User: The target is a UPAR/Ly6 domain-containing protein from Percomorphaceae: MRAALGVLLFFLTLYQGEALRCHVCFSRQSDLCTPTKIQTCPAGQNACAAVRLCFIIVGSSFRGCMNMAVCQGYITAPGVFARCCSTDLCNRSSSFNLRTT

The starting minibinder is: NSEEEVDLSGLSDEELIKVLVKIIKEQADEMVDSVKKKYGIDEDKESLKKLFVREFRSTLETALA

Where do they meet?

Expert: Two binder helices cover a largely hydrophobic surface, including target strand residues Phe26, Phe55, Val58 and Phe62 and target helix residues Val70, Gly73 and Tyr74. All structures and outcomes here are computed, and none is confirmed by experiment. Each round compares binder substitutions with the reference, the best design so far.

User: What do Leu20Arg and Glu55Gln do?

Expert: Computed binding goes down sharply. Leu20, in the first helix, normally rests against target Leu53, Phe55 and Val58, while Glu55, in the second, hydrogen-bonds to target Gln45 and Asn67. The variant cannot be placed reliably, possibly because arginine brings charge into a greasy patch.

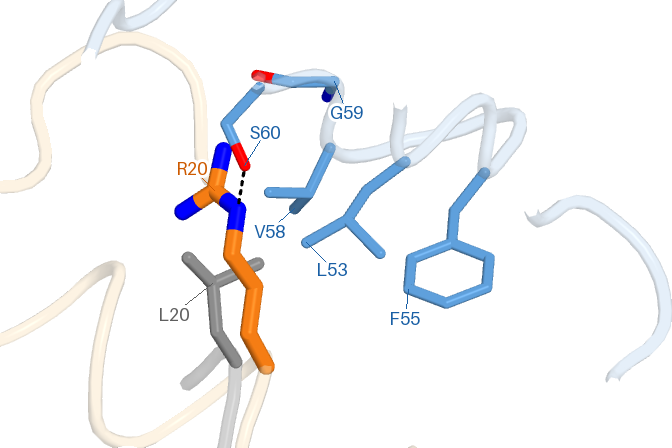
Leu20Arg is shown with the old side chain gray, the new one orange, and target residues including Leu53, Phe55 and Val58 blue. Each close-up shows one of several predicted models, with close polar atoms joined by dashes; the text goes by what most predictions agree on, which may be fewer bonds.

User: What about Glu4Ile, Ser34Tyr, Phe52Met and Thr62Ile?

Expert: Computed binding holds level, so the reference stays. Loop position 4 remains unengaged, and Tyr34 meets target Thr76 as serine does. Met52 keeps target Val70 and Tyr74 but loses Gly73, while Ile62 adds packing against target Gln39.

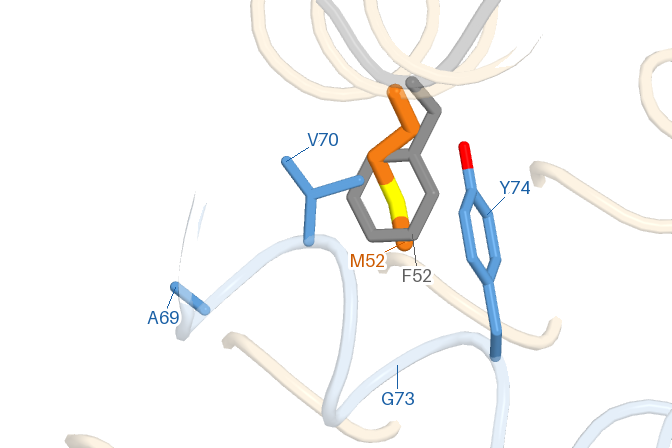
Phe52Met is shown beside target Val70, Gly73 and Tyr74.

User: And Tyr39Leu with Thr59Val?

Expert: There is little change in computed binding. Leu39 keeps target Gln72 and adds Ala69. Valine lacks the hydroxyl that bonds Thr59 to the backbone of target Cys65, yet still covers target Phe62 and Gly64, suggesting that the bond is dispensable.

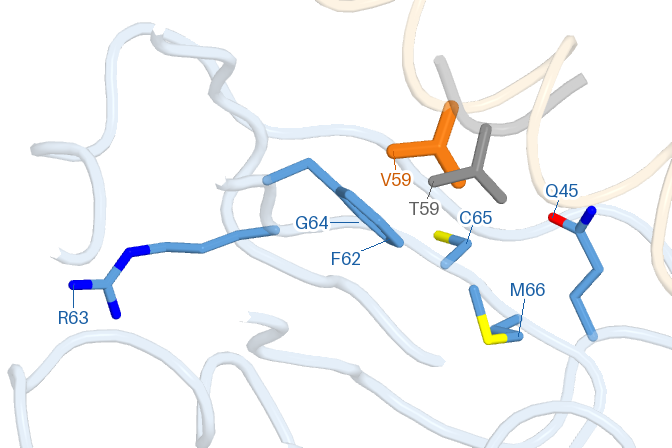
Thr59Val is shown with target Phe62, Gly64 and Cys65.

User: How do Phe52Trp and Ala63Tyr fare?

Expert: Computed binding goes down. Tyr63 reaches target Val24, Phe26 and Phe62 where alanine makes only glancing contact, but Trp52 loses target Tyr74. Binder Glu55 and Thr59 also lose hydrogen bonds, so the added bulk may unseat the second helix.

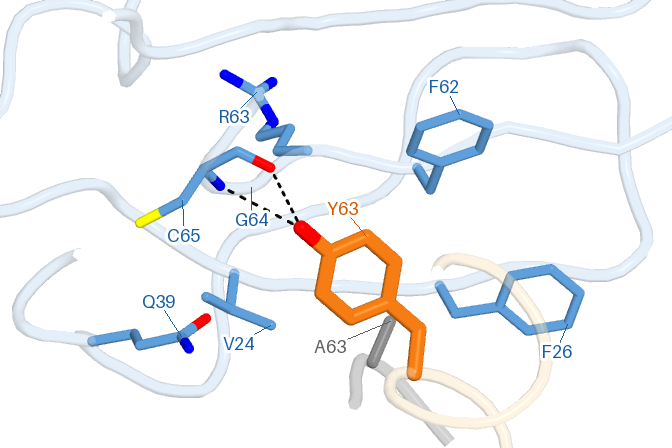
Ala63Tyr appears with target Val24, Phe26 and Phe62.

User: What follows from Leu8Tyr and Gln27Tyr?

Expert: They leave computed binding about the same. Loop residue Tyr8 adds target Ile57 to its Val58 contact, and Tyr27 lies against target Ala77 and Pro78, which glutamine only grazes. Extra contact need not bring a gain.

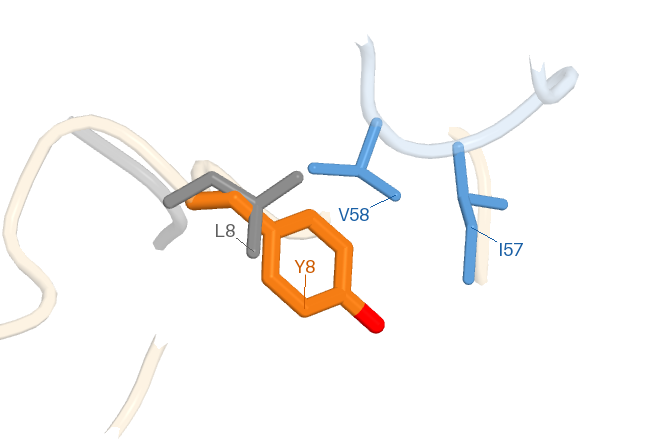
Leu8Tyr appears beside target Ile57 and Val58.

User: And Leu8Gly, Asp13Leu and Glu55Gly?

Expert: Computed binding is essentially unchanged. Gly8 nearly lets go of target Val58, Leu13 trades a salt bridge with target Arg28 for packing against Phe26, and Gly55 loses glutamate's hydrogen bonds. Those polar links may matter little, or new packing may compensate.

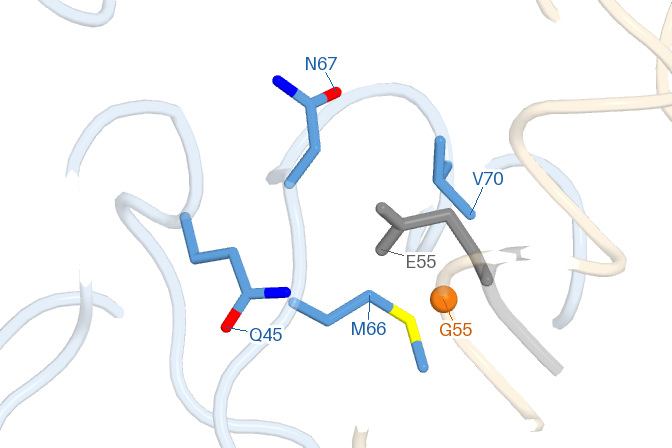
Glu55Gly is shown with target Gln45, Asn67 and Val70.

User: What about Leu8Tyr, Ser12Lys and Glu55Arg?

Expert: Again computed binding holds steady. Tyr8 adds target Ile57, and loop position 12 still only brushes target Arg28. Arg55 retains just target Val70, so this position seems to tolerate even a charge reversal here.

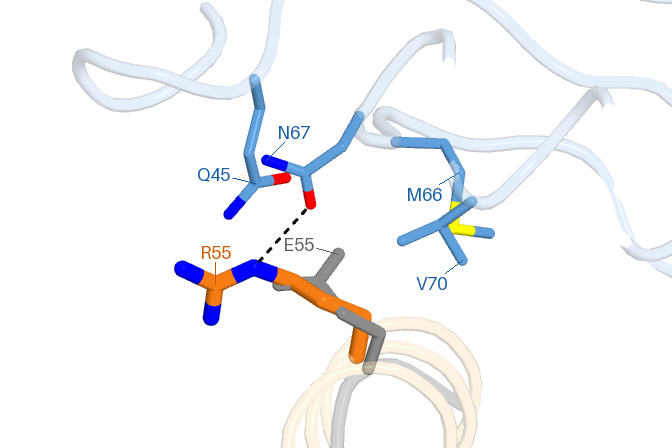
Glu55Arg appears with target Gln45, Asn67 and Val70.

User: What happens with Ile24Asp and Glu55Thr?

Expert: Computed binding stays about where it is. Asp24 keeps isoleucine's contact with target Tyr74 and adds a hydrogen bond, which may offset the cost of its charge. Thr55 gives up glutamate's hydrogen bonds and sits against target Met66 and Val70.

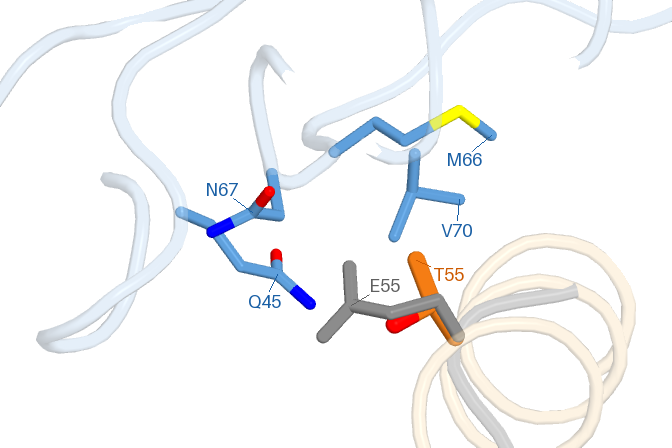
Glu55Thr is drawn beside target Met66 and Val70.

User: And Leu20Arg with Met31Phe?

Expert: Computed binding goes down steeply. In the reference, Met31 lies against target Gly73, Tyr74 and Ala77, but the variant yields no trustworthy arrangement to compare. Arginine in Leu20's hydrophobic patch is again a suspect, though it is not tested alone.

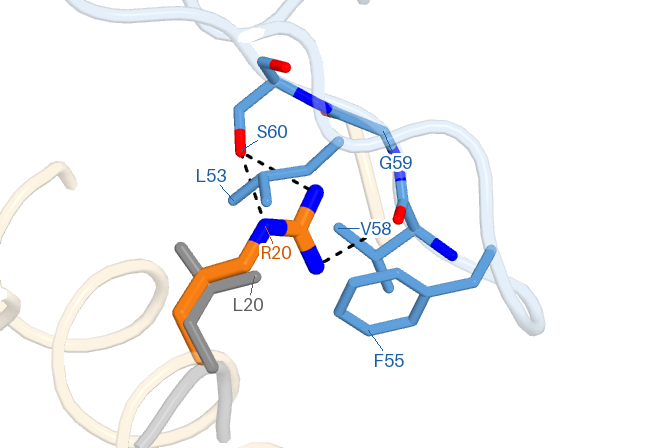
Leu20Arg is drawn with target Leu53, Phe55 and Val58.

User: How about Ile24Phe, Gln27Asn and Thr59Ile?

Expert: These send computed binding down. Phe24 keeps target Tyr74 and Asn27 gains target Phe55, but Ile59 holds only target Phe62, losing Gly64 and Cys65. Binder Leu20 also loses packing and Phe52 a hydrogen bond, perhaps because the larger side chains shift the helices.

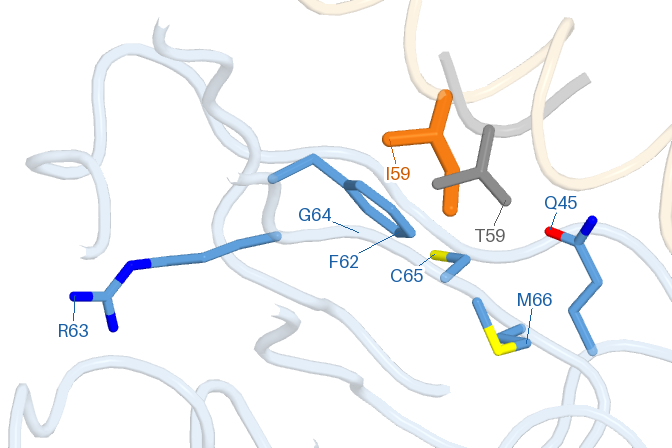
Thr59Ile appears with target Phe62, Gly64 and Cys65.

User: What do Leu20Lys, Met31Arg and Ala65Leu do?

Expert: Computed binding goes far down. Two hydrophobic contact residues become charged, and the terminal alanine, whose backbone bonds to target Lys37, grows. No dependable complex emerges, so buried charge is only a plausible explanation.

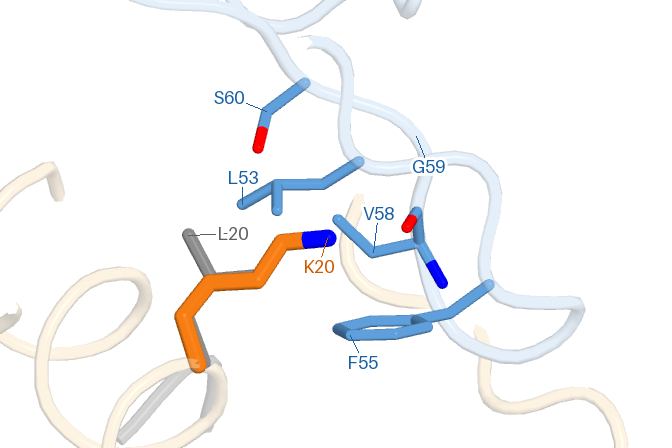
Leu20Lys is shown beside target Leu53, Phe55 and Val58.

User: And Met31Ile with Ser34Arg?

Expert: Computed binding goes up, and both substitutions enter the reference. Ile31 keeps target Tyr74 and Ala77 while losing Gly73. Where serine simply touches target Thr76, Arg34 also bonds to its backbone and reaches target Pro78. Arginine's length may suit the end of this target helix, though either substitution could be responsible.

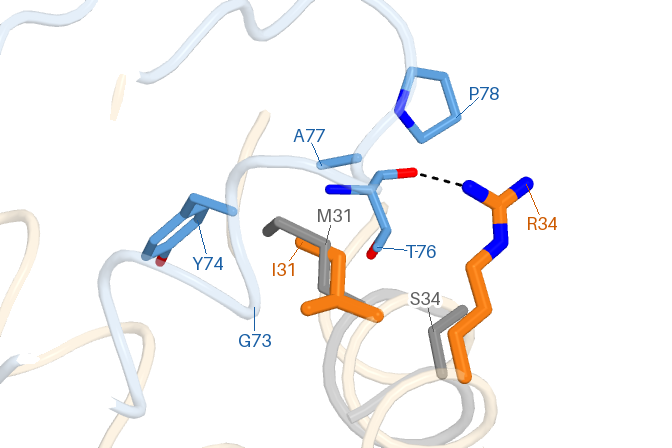
Met31Ile and Ser34Arg appear with target Tyr74, Thr76, Ala77 and Pro78.

User: What about Val35Ala, Tyr39Leu, Leu48Tyr and Thr62Ile?

Expert: With these, computed binding goes up, and all four carry forward. Unlike the unengaged leucine, Tyr48 lies against target Ala69 and Val70 and bonds to the Ala69 backbone. Ala35 withdraws from target Gly73, Leu39 settles against target Gln72 and Thr76, and Ile62 keeps its backbone bond to target Lys37.

Elsewhere, binder Val6 pairs backbones with target Ile57, while binder Leu20 loses its packing. Tyrosine's combination of ring and hydroxyl may help, but its contribution is not isolated.

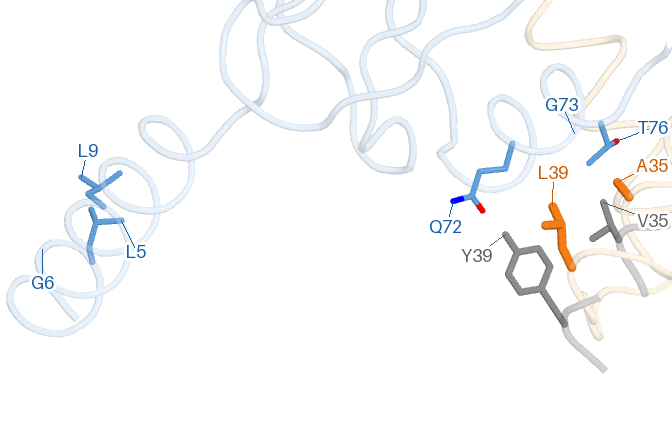
Tyr39Leu and Val35Ala are shown with target Gln72, Gly73 and Thr76.

User: How do Leu16Val and Phe52Met compare?

Expert: Computed binding roughly matches the new reference, so neither is kept. The shorter Val16 holds target Phe26 but loses Arg28. Met52 loses target Gly73 and gains a backbone bond to target Tyr74, possibly an even trade.

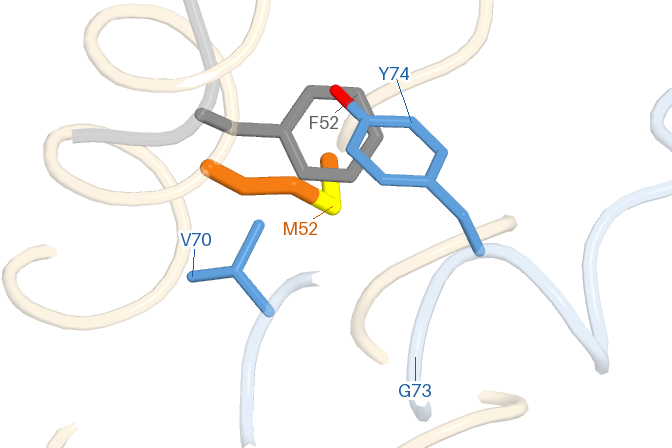
Phe52Met is drawn with target Val70, Gly73 and Tyr74.

User: And Ile24Asn, Phe52Val and Glu55Arg?

Expert: Computed binding goes down heavily, with no reliable placement of the binder. In the reference, Ile24 only skims the target, Glu55 meets target Met66 and Asn67, and Phe52 spans target Val70, Gly73 and Tyr74. Since Glu55Arg is tolerated in an earlier round, valine's short reach or asparagine's polarity seems the likelier cause.

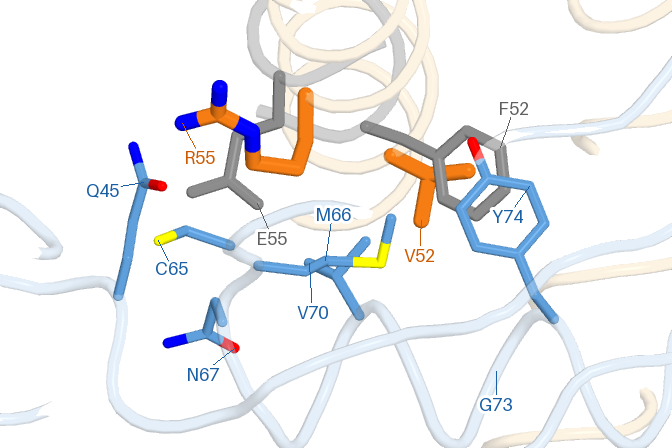
Glu55Arg and Phe52Val appear with target Met66, Asn67, Val70 and Tyr74.

User: What comes of Asp13Asn, Leu16Val and Thr59Val?

Expert: Computed binding goes up, making this the reference. Asn13 replaces the salt bridge to target Arg28 with a hydrogen bond, Val16 keeps target Phe26 and Arg28, and Val59 keeps target Phe62. Binder Leu20 and Ile24 gain target Val58 and Phe55, respectively. The helices may seat better, but the contacts single out no substitution.

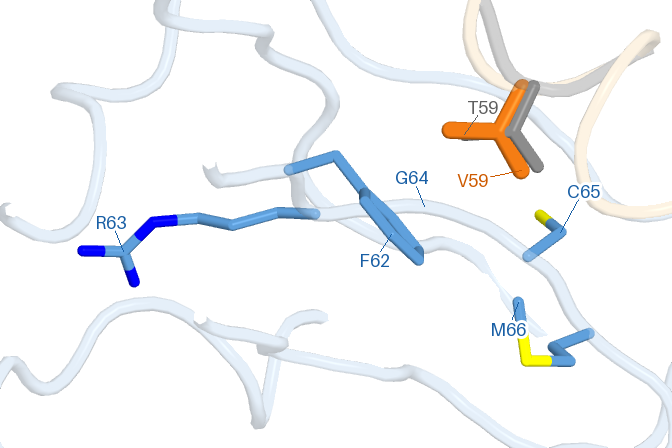
Thr59Val is drawn beside target Phe62, Gly64 and Cys65.

User: What about Ile24Val, Leu51Gly and Phe52Tyr?

Expert: They take computed binding down a long way. Val24 loses target Phe55, and Gly51 gives up leucine's packing against target Asn67 and Val70, while Tyr52 keeps phenylalanine's partners. Lost hydrophobic coverage and glycine's tendency to loosen helices could both contribute.

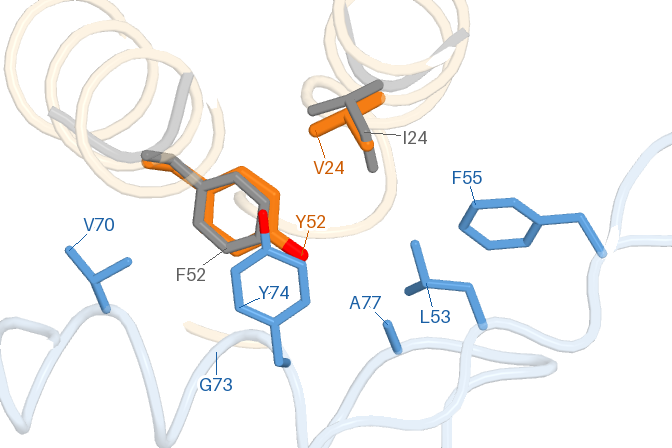
Phe52Tyr and Ile24Val are shown with target Phe55, Val70 and Tyr74.

User: And Glu3Val with Phe52Met?

Expert: Computed binding goes down. Val3 engages target Ile56 and Ile57 where glutamate has no lasting contact, and backbone pairing with the target moves from binder Val6 to Glu4. Met52 again exchanges target Gly73 for a bond to Tyr74. Since earlier rounds tolerate Phe52Met, the rearranged loop may be the cost.

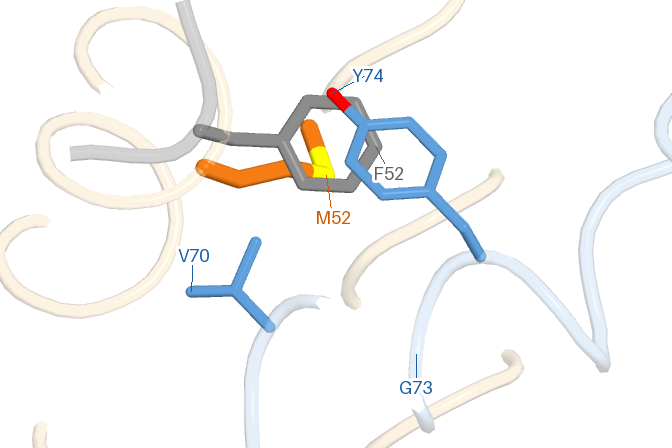
Phe52Met appears beside target Val70, Gly73 and Tyr74.

User: Which design is best overall?

Expert: It combines Asp13Asn, Leu16Val, Met31Ile, Ser34Arg, Val35Ala, Tyr39Leu, Leu48Tyr, Thr59Val and Thr62Ile, and its computed binding is far above the start's, with a confidently predicted interface.

Its sequence is: NSEEEVDLSGLSNEEVIKVLVKIIKEQADEIVDRAKKKLGIDEDKESYKKLFVREFRSVLEIALA

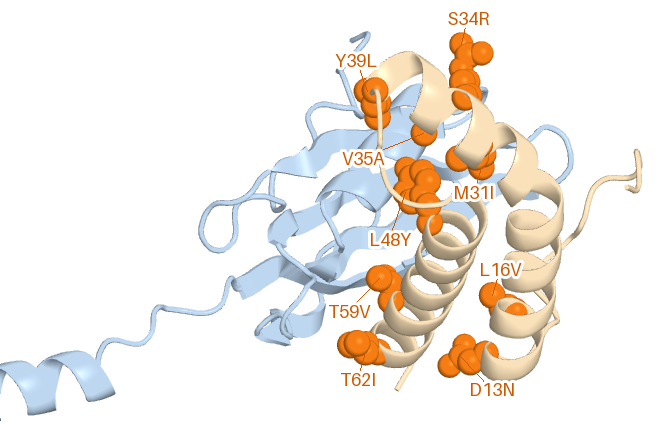
The whole final complex shows the target in pale blue, the binder in pale orange, and side chains that differ from the start as orange spheres.

User: What does this target want from a binder?

Expert: The predictions favor a hydrophobic face with polar contacts around its edge. Aliphatic side chains at binder positions 16, 20, 23 and 24 cover target Phe26, Phe55 and Val58. Binder Phe56, Val59, Leu60 and Leu64 cover target Phe62 and Phe26, while binder Leu51 and Phe52 lie against the target helix.

At the edge, they favor a combination that includes hydrogen bonds from binder Asn13, Arg34 and Tyr48 to target Arg28, Thr76 and Ala69, respectively, while binder position 55 accepts varied chemistry. Because substitutions come in groups, the cautions are inferences: avoid positive charge at binder position 20, glycine at 51, much smaller or bulkier replacements for Phe52, and extra bulk at 59 or 63.